# Fitting a helical minibinder to a plant exonuclease domain

The surface this binder covers is mostly loops. One stretch mixes positively charged, polar and aromatic side chains, a neighboring stretch offers valine and glycine, and an acidic patch lies on helices alongside. It belongs to a 3'-5' exonuclease domain-containing protein from flowering plants (Mesangiospermae).

Target sequence: MSTSSTLTYNSFEKQVYDVTFNNNDHITTTVTNVAYVAEQWISEVKYVHHHRLHKLIVGLDIEWRPNNRFHPNNPVAILQVCVGRRCLIFQIHYFVGGLPECLEDFLKEESYKFVGVGIEKDIIKLEEDLNMTVSKAYELGDLAEGRYNEKWLKNVGLKGLAKQVLGIELEKPKHISRSNWAVRYLSYEQVEYATVDAFVSFEIGRILFLD

The binder has 74 residues and meets this surface with two helices.

Starting design: MKRRLERLKGALKRYKKYVKEFEKFLIIAAEAIGNESESDKKERESQFSFDVERLEISYLSFLVELAKFLKELQ

Modelled complex:
């Protein structure tokens, strides 16, 4: 199992990566702290997926600077959203305005299904840190339990669900997951990690909502 | 108008929260200075820079939302 990435565009306003997951999935990831870039990303997603906007599935995740003795509750630093093979990493820490209005509207859209592992805790943190609402959120463990009638699936985490639903052995290195997500420029490893978490959440959700 | 007011309230709430958290940081930092490892000192300095930056950005965010709110009153 390998994940790699190539920086394909770099400007002051955004960085774009081609993230290759499992040697076959190419995810285009846009990293930005600029509202206009997020608007363009959302518009592109809506154009590409116009036939399924009434039931759009969105992988959702967040990351923040690790807590420490000097600050035991650091705020959300990035928000990831993934639809199909397009991922946005929005750098909340560097955005003047909390969260762009376009992302606020996107998260509030009642026809979209936001999926993730631990998504309720993520939503609580988004509300506490940013006063943000996510309209329709679904815990992937609960969906898997319901789909396969297996109670143990409820608590296996993203790695366990990736194995059961996708047949993929997902790597989650702690030195990346516990890294400083509030840096000005994310490392390749951070972009890869954040992209894969959001994309795998999307893909598991897509499969579990098939029927 | 309702959206402008909610965003302004949120921005003010975040700014106030970060001011309070910065005060707590300063108390902890003052107790640590002179009694900390080199590793703890580096973490304190890094967190200080982060907390100052967050405070600055939250204040600017409040001013931006205030300006948008006032524009809608016209």
């Amino acid at each position: 199992m390998s994940t790699s990435s190539t920086l394909t565009y770099n400007s002051f306003e955004k960085q774009v990566y081609d993230v290759t997951f499992n040697n076959n999935d190419h995810i285009t990831t846009t990293v930005t702290n600029v509202a206009y870039v997020a608007e363009q990303w959302i518009s592109e997603v809506k154009y590409v997926h116009h036939h399924r906007l009434h039931k759009l599935i969105v992988g959702l995740d967040i990351e923040w600077r690790p807590n420490n003795r000097f600050h035991p509750n650091n705020p959300v630093a990035i928000l990831q959203v993934c639809v199909g093979r397009r991922c946005l990493i929005f750098q909340i820490h560097y955005f003047v305005g909390g969260l762009p209005e376009c992302l606020e509207d996107f998260l509030k859209e009642e026809s979209y299904k936001f999926v993730g592992v631990g998504i309720e805790k993520d939503i609580i943190k988004l509300e506490e840190d940013l006063n943000m609402t996510v309209s329709k959120a679904y815990e992937l463990g609960d969906l898997a339990e319901g789909r396969y009638n297996e109670k143990w699936l409820k608590n296996v985490g993203l790695k366990g669900l990736a194995k059961q639903v996708l047949g993929i052995e997902l790597e989650k290195p702690k030195h990346i997951s516990r890294s400083n997500w509030a840096v000005r420029y994310l490392s390749y490893e951070q972009v890869e990690y954040a992209t894969v978490d959001a994309f795998v959440s999307f893909e598991i959700g897509r499969i579990l909502f098939l029927d | 108008m309702k959206r402008r007011l909610e965003r302004l309230k949120g921005a003010l709430k975040r700014y106030k929260k970060y001011v309070k958290e910065f005060e707590k940081f300063l108390i902890i930092a003052a107790e640590a200075i002179g009694n900390e490892s080199e590793s703890d000192k580096k973490e304190r300095e890094s967190q200080f820079s982060f907390d100052v930056e967050r405070l600055e950005i939250s204040y600017l965010s409040f001013l931006v939302e205030l300006a948008k709110f006032l524009k809608e009153l016209q």

Nothing here has been made or measured: all structures and binding effects are computed. Each trial mutates the best design so far and is compared with it.

## Trial 1: E36M+S46Q

Q: The binder's loop residue E36 grazes target F70, and its S46, on helix 2, hydrogen-bonds to target R65. What do methionine and glutamine do here?

A: The design ranks far lower. M36 finds no steady contact, Q46 only brushes R65, and binder Q47 stops packing on F70, though binder D51 gains a hydrogen bond to target H71. Glutamine may be too long for serine's job, but the two mutations cannot be separated. The starting design stays.

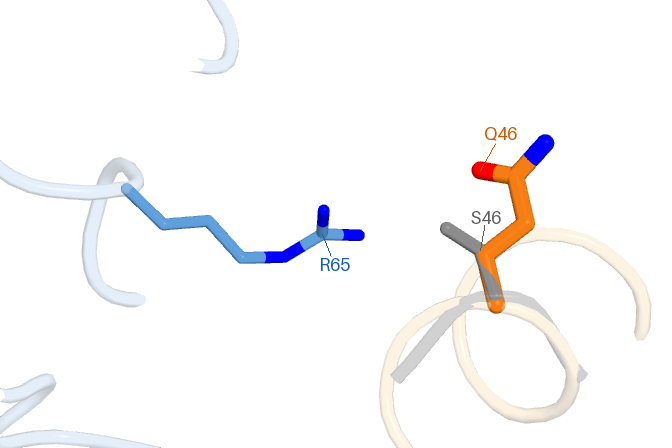
S46Q beside target R65, with the old side chain in gray, the new one in orange and the target in blue. Each close-up shows one of several predicted models, with close polar atoms joined by dashes; the text counts only contacts that most of the models share.

## Trial 2: E21D

Q: On helix 1, binder E21 packs against target H71 and hydrogen-bonds to it. What happens with a shorter acid?

A: The ranking hardly moves. D21 keeps the packing but not the hydrogen bond, and binder K17 loses its salt bridge to target D129. Neither link seems essential. E21 stays.

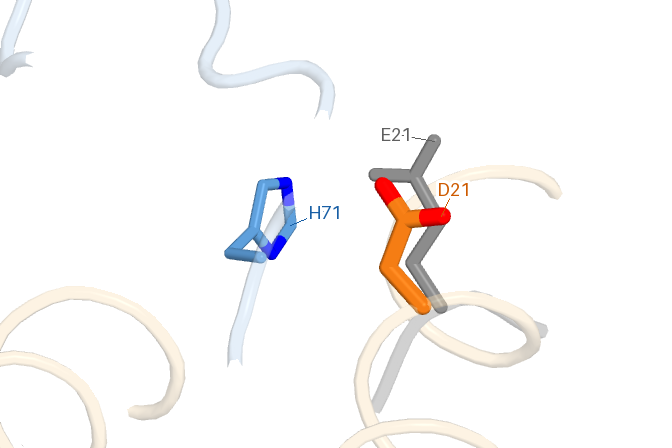
E21D next to target H71.

## Trial 3: E53D

Q: Binder E53, on helix 2, hydrogen-bonds to target H93 and rests against H93 and Y94. How does aspartate compare?

A: It is about as good a predicted binder. D53 scarcely reaches H93, which suggests that glutamate's contacts contribute little. The mutation is not kept.

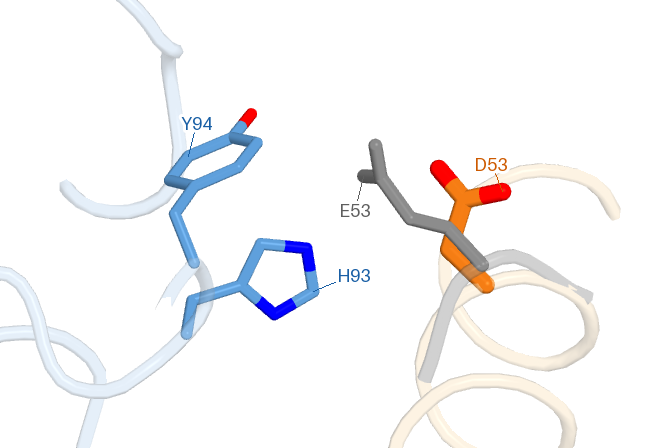
E53D with target H93 and Y94.

## Trial 4: R4Q

Q: Near the start of helix 1, binder R4 forms a salt bridge with target E101. What if it becomes a neutral glutamine?

A: The design ranks about level. Q4 makes only glancing contact with E101, but binder R3 and R7 also engage that glutamate and may make the bridge redundant. R4 remains.

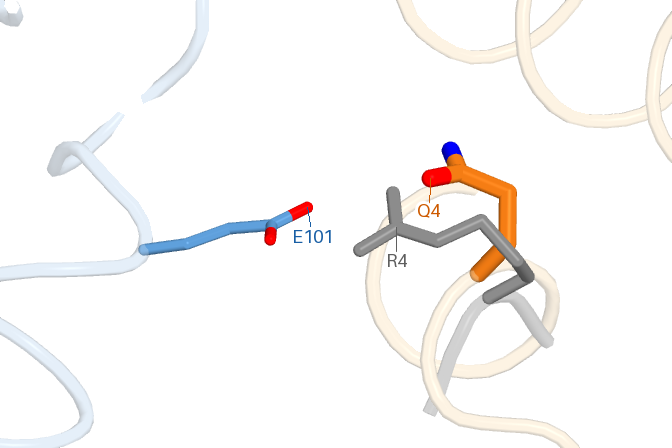
R4Q beside target E101.

## Trial 5: E6S

Q: Binder E6, also on helix 1, just brushes target N131. What does a small serine change?

A: Very little changes in the ranking. S6 has no lasting contact with the target, so one marginal residue seems to have replaced another. E6S is set aside.

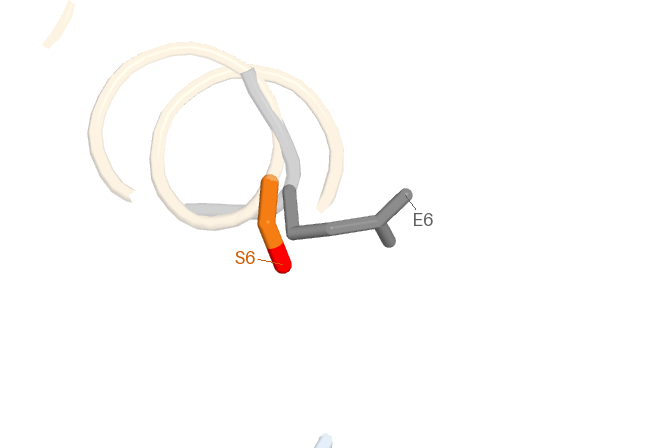
E6S, with no target residue near enough to draw.

## Trial 6: Y18D+F50Y

Q: Binder Y18, on helix 1, leans on target P75. Binder F50, on helix 2, nestles among target R65, P75, H93 and A182. How do aspartate and tyrosine fare?

A: The pair ranks about the same. D18 lets go of the target, while Y50 keeps R65, H93 and A182. Binder Q47 and D51 gain hydrogen bonds to target H71, and binder I57 packs on H93. Both mutations may be harmless, or their effects may cancel. Neither is carried forward.

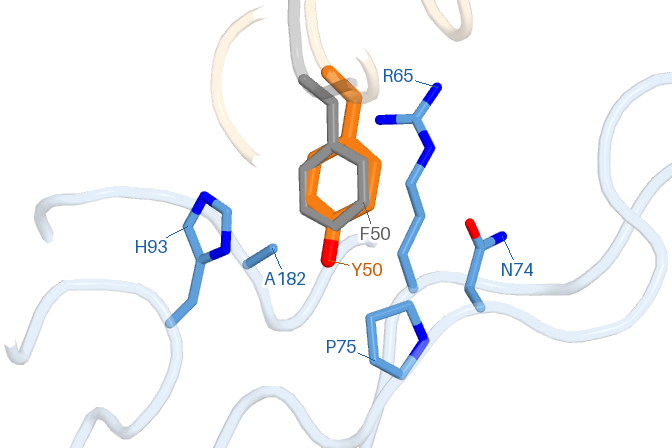
F50Y among target R65, N74, P75, H93 and A182.

## Trial 7: R4L+E6D

Q: Binder R4 pairs with target E101, and binder E6 skims target N131. What follows from leucine and aspartate in their places?

A: This is a poorer predicted binder. Neither new residue holds a steady target contact. R4Q gave up the same salt bridge at no clear cost, so that loss alone does not explain the drop. Both mutations are discarded.

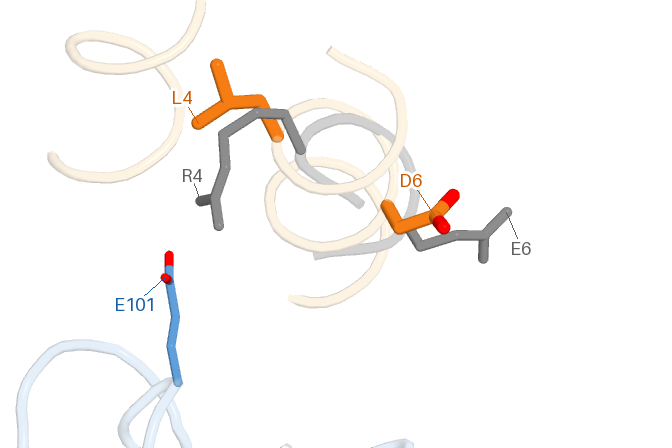
R4L and E6D, with target E101.

## Trial 8: Q47K+F50K

Q: On helix 2, binder Q47 hydrogen-bonds to target R65, N68 and N74 and lies against F70 and H71. Binder F50 sits among target R65, P75, H93 and A182. What does lysine at both positions do?

A: The design ranks far lower, and its placement on the target is too uncertain to read contacts from. Adding positive charges near R65 while removing an aromatic ring is a plausible cause, though neither lysine is tried alone. The starting design stands.

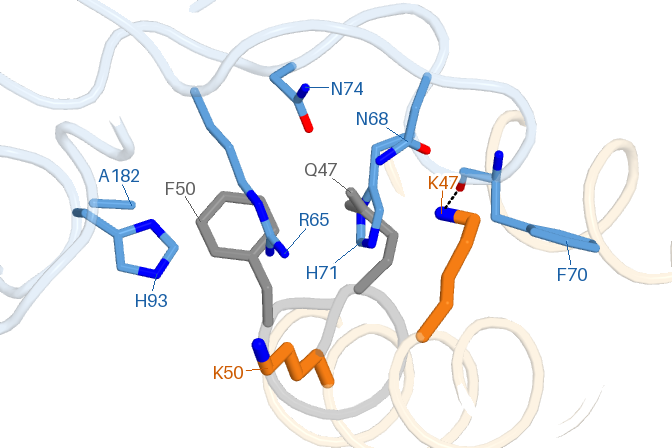
Q47K and F50K, with target residues including R65, N68, F70 and H93.

## Trial 9: E6D

Q: Binder E6 has only its light touch on target N131. What does aspartate do by itself?

A: The ranking is essentially unchanged, and D6 makes no steady contact. That points to R4L, alone or in combination, as the trouble in trial 7. Perhaps greasy leucine suits the acidic surroundings less well than polar glutamine. E6D is not kept.

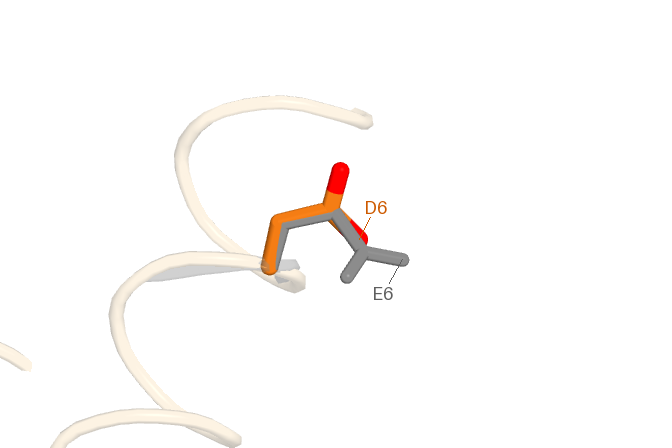
E6D, with no target residue close enough to show.

## Trial 10: E21K+E53H

Q: Binder E21 hydrogen-bonds to target H71, and binder E53 to target H93. What happens when these acids become lysine and histidine?

A: The result is a much poorer predicted binder. K21 packs on H71 and hydrogen-bonds to the backbone of target N73. H53 bonds to the H93 backbone and rests on H93 and Y94. Binder D51 picks up H71, while binder Q47 loses its bond to target N74.

These contacts do not account for so large a fall. Shedding negative charge beside the target's basic loop might. Both glutamates stay.

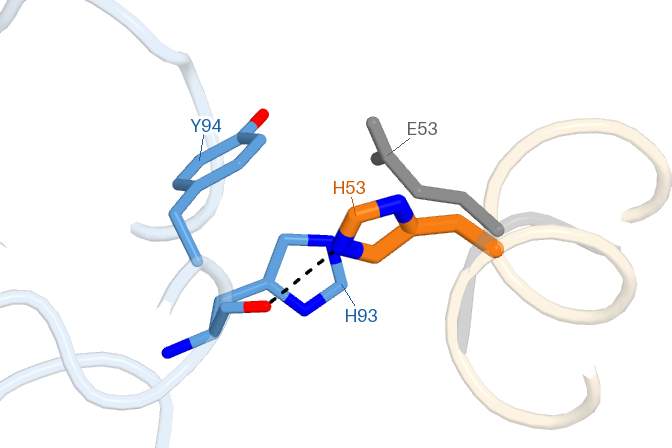
E53H with target H93 and Y94.

## Trial 11: E6R+F50Y

Q: Binder E6 grazes target N131, and binder F50 packs among target R65, P75, H93 and A182. How do arginine and tyrosine perform together?

A: The design ranks higher. R6 forms a salt bridge with target E104 and a hydrogen bond to the N131 backbone. Y50 packs on R65, H93 and A182. Elsewhere, the salt bridge to target R69 passes from binder D40 to E43 and binder Q47 bonds to target H71, while binder K17 and A32 lose contacts.

A long, positive side chain plausibly suits the acidic patch in a way that glutamate, serine and aspartate cannot, although this trial does not isolate it. E6R+F50Y becomes the best design so far.

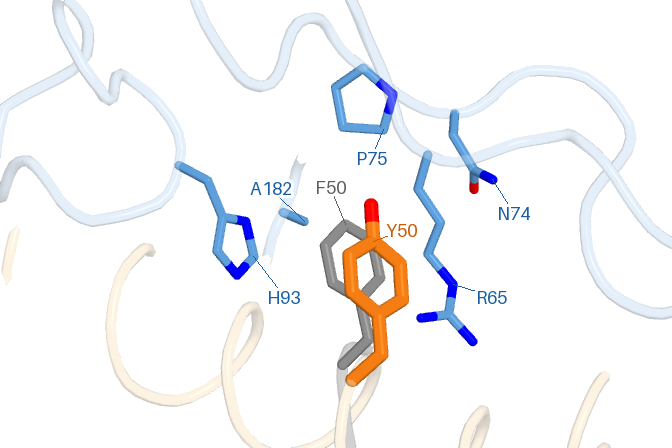
F50Y surrounded by target R65, N74, P75, H93 and A182.

## Trial 12: Q47T

Q: Binder Q47 now hydrogen-bonds to target N68 and H71 and packs on F70 and H71. What does the shorter, branched threonine do?

A: It makes a better predicted binder. T47 keeps the N68 bond and the F70 packing but releases H71, which binder Y50 now packs against. Binder R6 settles onto target N131, binder E43 shifts from F70 to N68, and binder E21 stops packing on H71.

Threonine's hydroxyl and methyl seem to supply the useful chemistry in less space, perhaps letting the loop fit more closely. Q47T joins the best design so far.

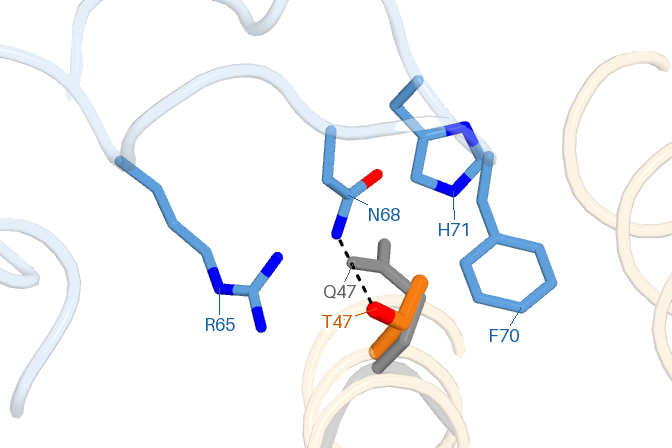
Q47T beside target R65, N68, F70 and H71.

## Trial 13: Y50F

Q: Binder Y50 packs against target R65, H71, N74, H93 and A182. What happens without its hydroxyl?

A: The two designs rank about equally. F50 touches the same residues, so the hydroxyl appears dispensable. This also makes E6R the likelier source of the gain in trial 11. Y50 stays.

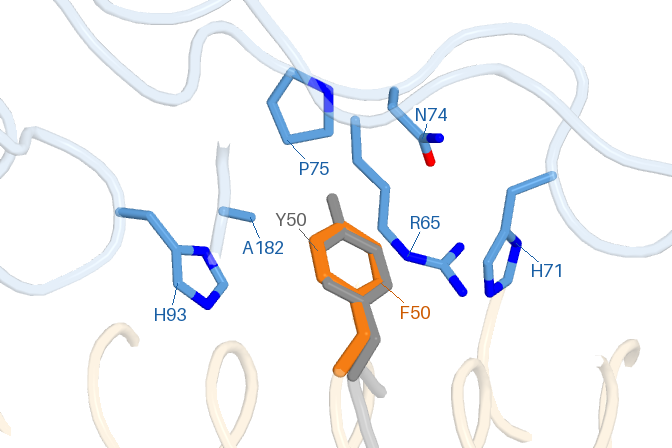
Y50F among target R65, H71, N74, P75, H93 and A182.

## Trial 14: E53H

Q: Binder E53 now hydrogen-bonds to target H93 and Y94 and packs on Y94. How does histidine fare alone?

A: It ranks neither clearly higher nor lower. H53 bonds to the H93 backbone and packs on both rings, while binder R6 and I57 lose some packing. Suspicion for trial 10 therefore shifts to E21K or the pairing, although the surrounding design has changed since then. E53 is retained.

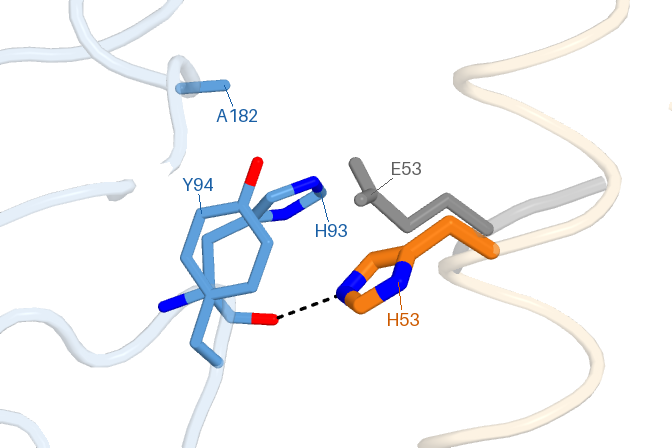
E53H near target H93, Y94 and A182.

## Trial 15: R3H+F25M

Q: On helix 1, binder R3 forms salt bridges with target E104 and D105, packs on E101 and hydrogen-bonds to its backbone. Binder F25 rests on target F70. What do histidine and methionine bring?

A: The design ranks lower. H3 only skims E101 and E104, while M25 still packs on F70. Binder contacts with target R69 and H71 grow, and those with N68, P75 and N131 weaken. Short, mostly uncharged histidine probably cannot replace arginine here, but F25M may share the cost. Neither is kept.

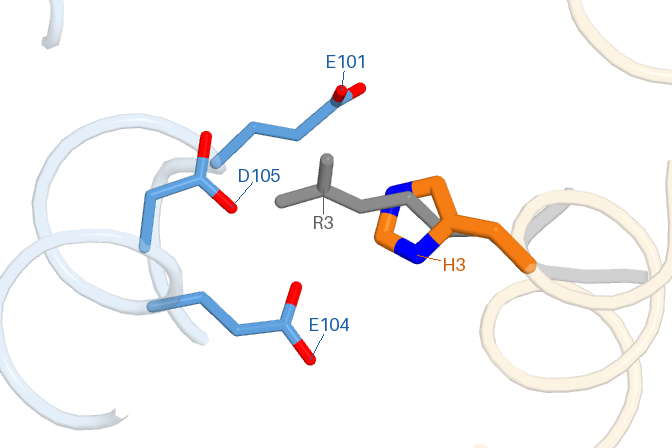
R3H facing target E101, E104 and D105.

## Trial 16: Y50H

Q: Binder Y50 lies among target R65, H71, N74, H93 and A182. How does histidine's ring compare?

A: Y50H is a poorer predicted binder. H50 holds on to R65 and H93 but loses the rest. The smaller, more polar ring likely fills this site less well than tyrosine or phenylalanine. Y50 remains.

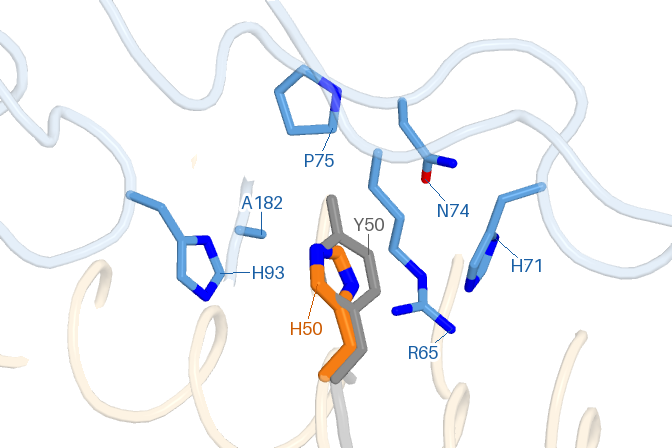
Y50H with target R65, H71, N74, P75, H93 and A182.

## Trial 17: R14H+E65M

Q: Binder R14, on helix 1, packs on target L130, and binder E65, on helix 2, grazes target G97. What happens with histidine and methionine?

A: The pair ranks lower. H14 trades L130 for target D129, packing on it and bonding to its backbone, while M65 still only brushes G97. Losing the L130 contact or a positive charge near D129 could matter, but the mutations are not tried separately. Both are dropped.

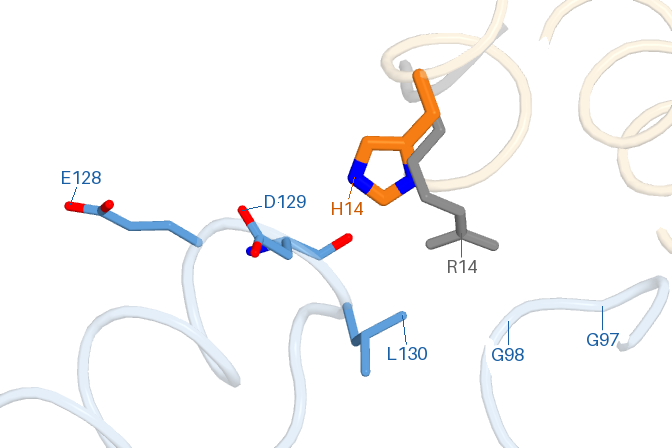
R14H near target G97, G98, E128, D129 and L130.

## Trial 18: Y50G

Q: The ring of binder Y50 contacts target R65, H71, N74, H93 and A182. What if glycine replaces it?

A: The design ranks far lower. G50 retains only a faint touch on R65. Removing the side chain probably leaves a gap at the interface, and glycine may also loosen the helix. Y50 is kept.

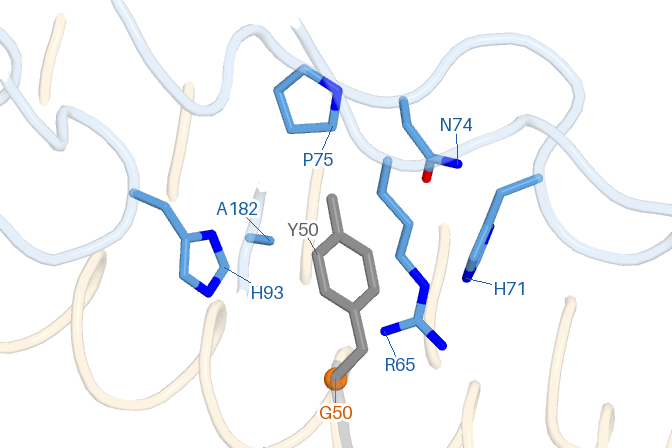
Y50G amid target R65, H71, N74, P75, H93 and A182.

## The final design: E6R+Q47T+F50Y

The best design overall comes from trial 12. It is a far better predicted binder than the starting design, and its modelled interface is confident.

Final design: MKRRLRRLKGALKRYKKYVKEFEKFLIIAAEAIGNESESDKKERESTFSYDVERLEISYLSFLVELAKFLKELQ

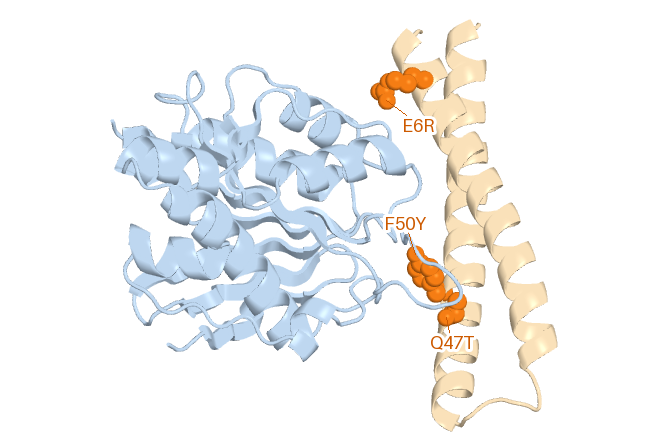
The final complex, with the target in pale blue, the binder in pale orange and the side chains changed by E6R+Q47T+F50Y as orange spheres.

## What this target wants from a binder

At the acidic patch of target E101, E104 and D105, the predictions favor long, positive side chains. Binder R3, R6 and R7 supply them, with R6 the likely gain over the start. Binder position 4 tolerates glutamine, but leucine is suspect.

Among target R65, H71 and H93, they favor a large aromatic ring at binder position 50. Tyrosine and phenylalanine do about equally well, histidine ranks lower and glycine far lower. At binder position 47, compact threonine outranks glutamine while still reaching target N68 and F70.

Binder F25, I28 and R44 also cover target F70, and binder I57, L60, S61 and V64 cover target V96, though none of these is mutated alone. Binder position 53 is forgiving, accepting glutamate, aspartate or histidine.

The remaining cautions are less certain because they come from paired mutations. The predictions favor keeping binder R3, R14 and the small S46, and avoiding lysine at binder positions 21, 47 and 50, which face the target's loop of basic and aromatic residues.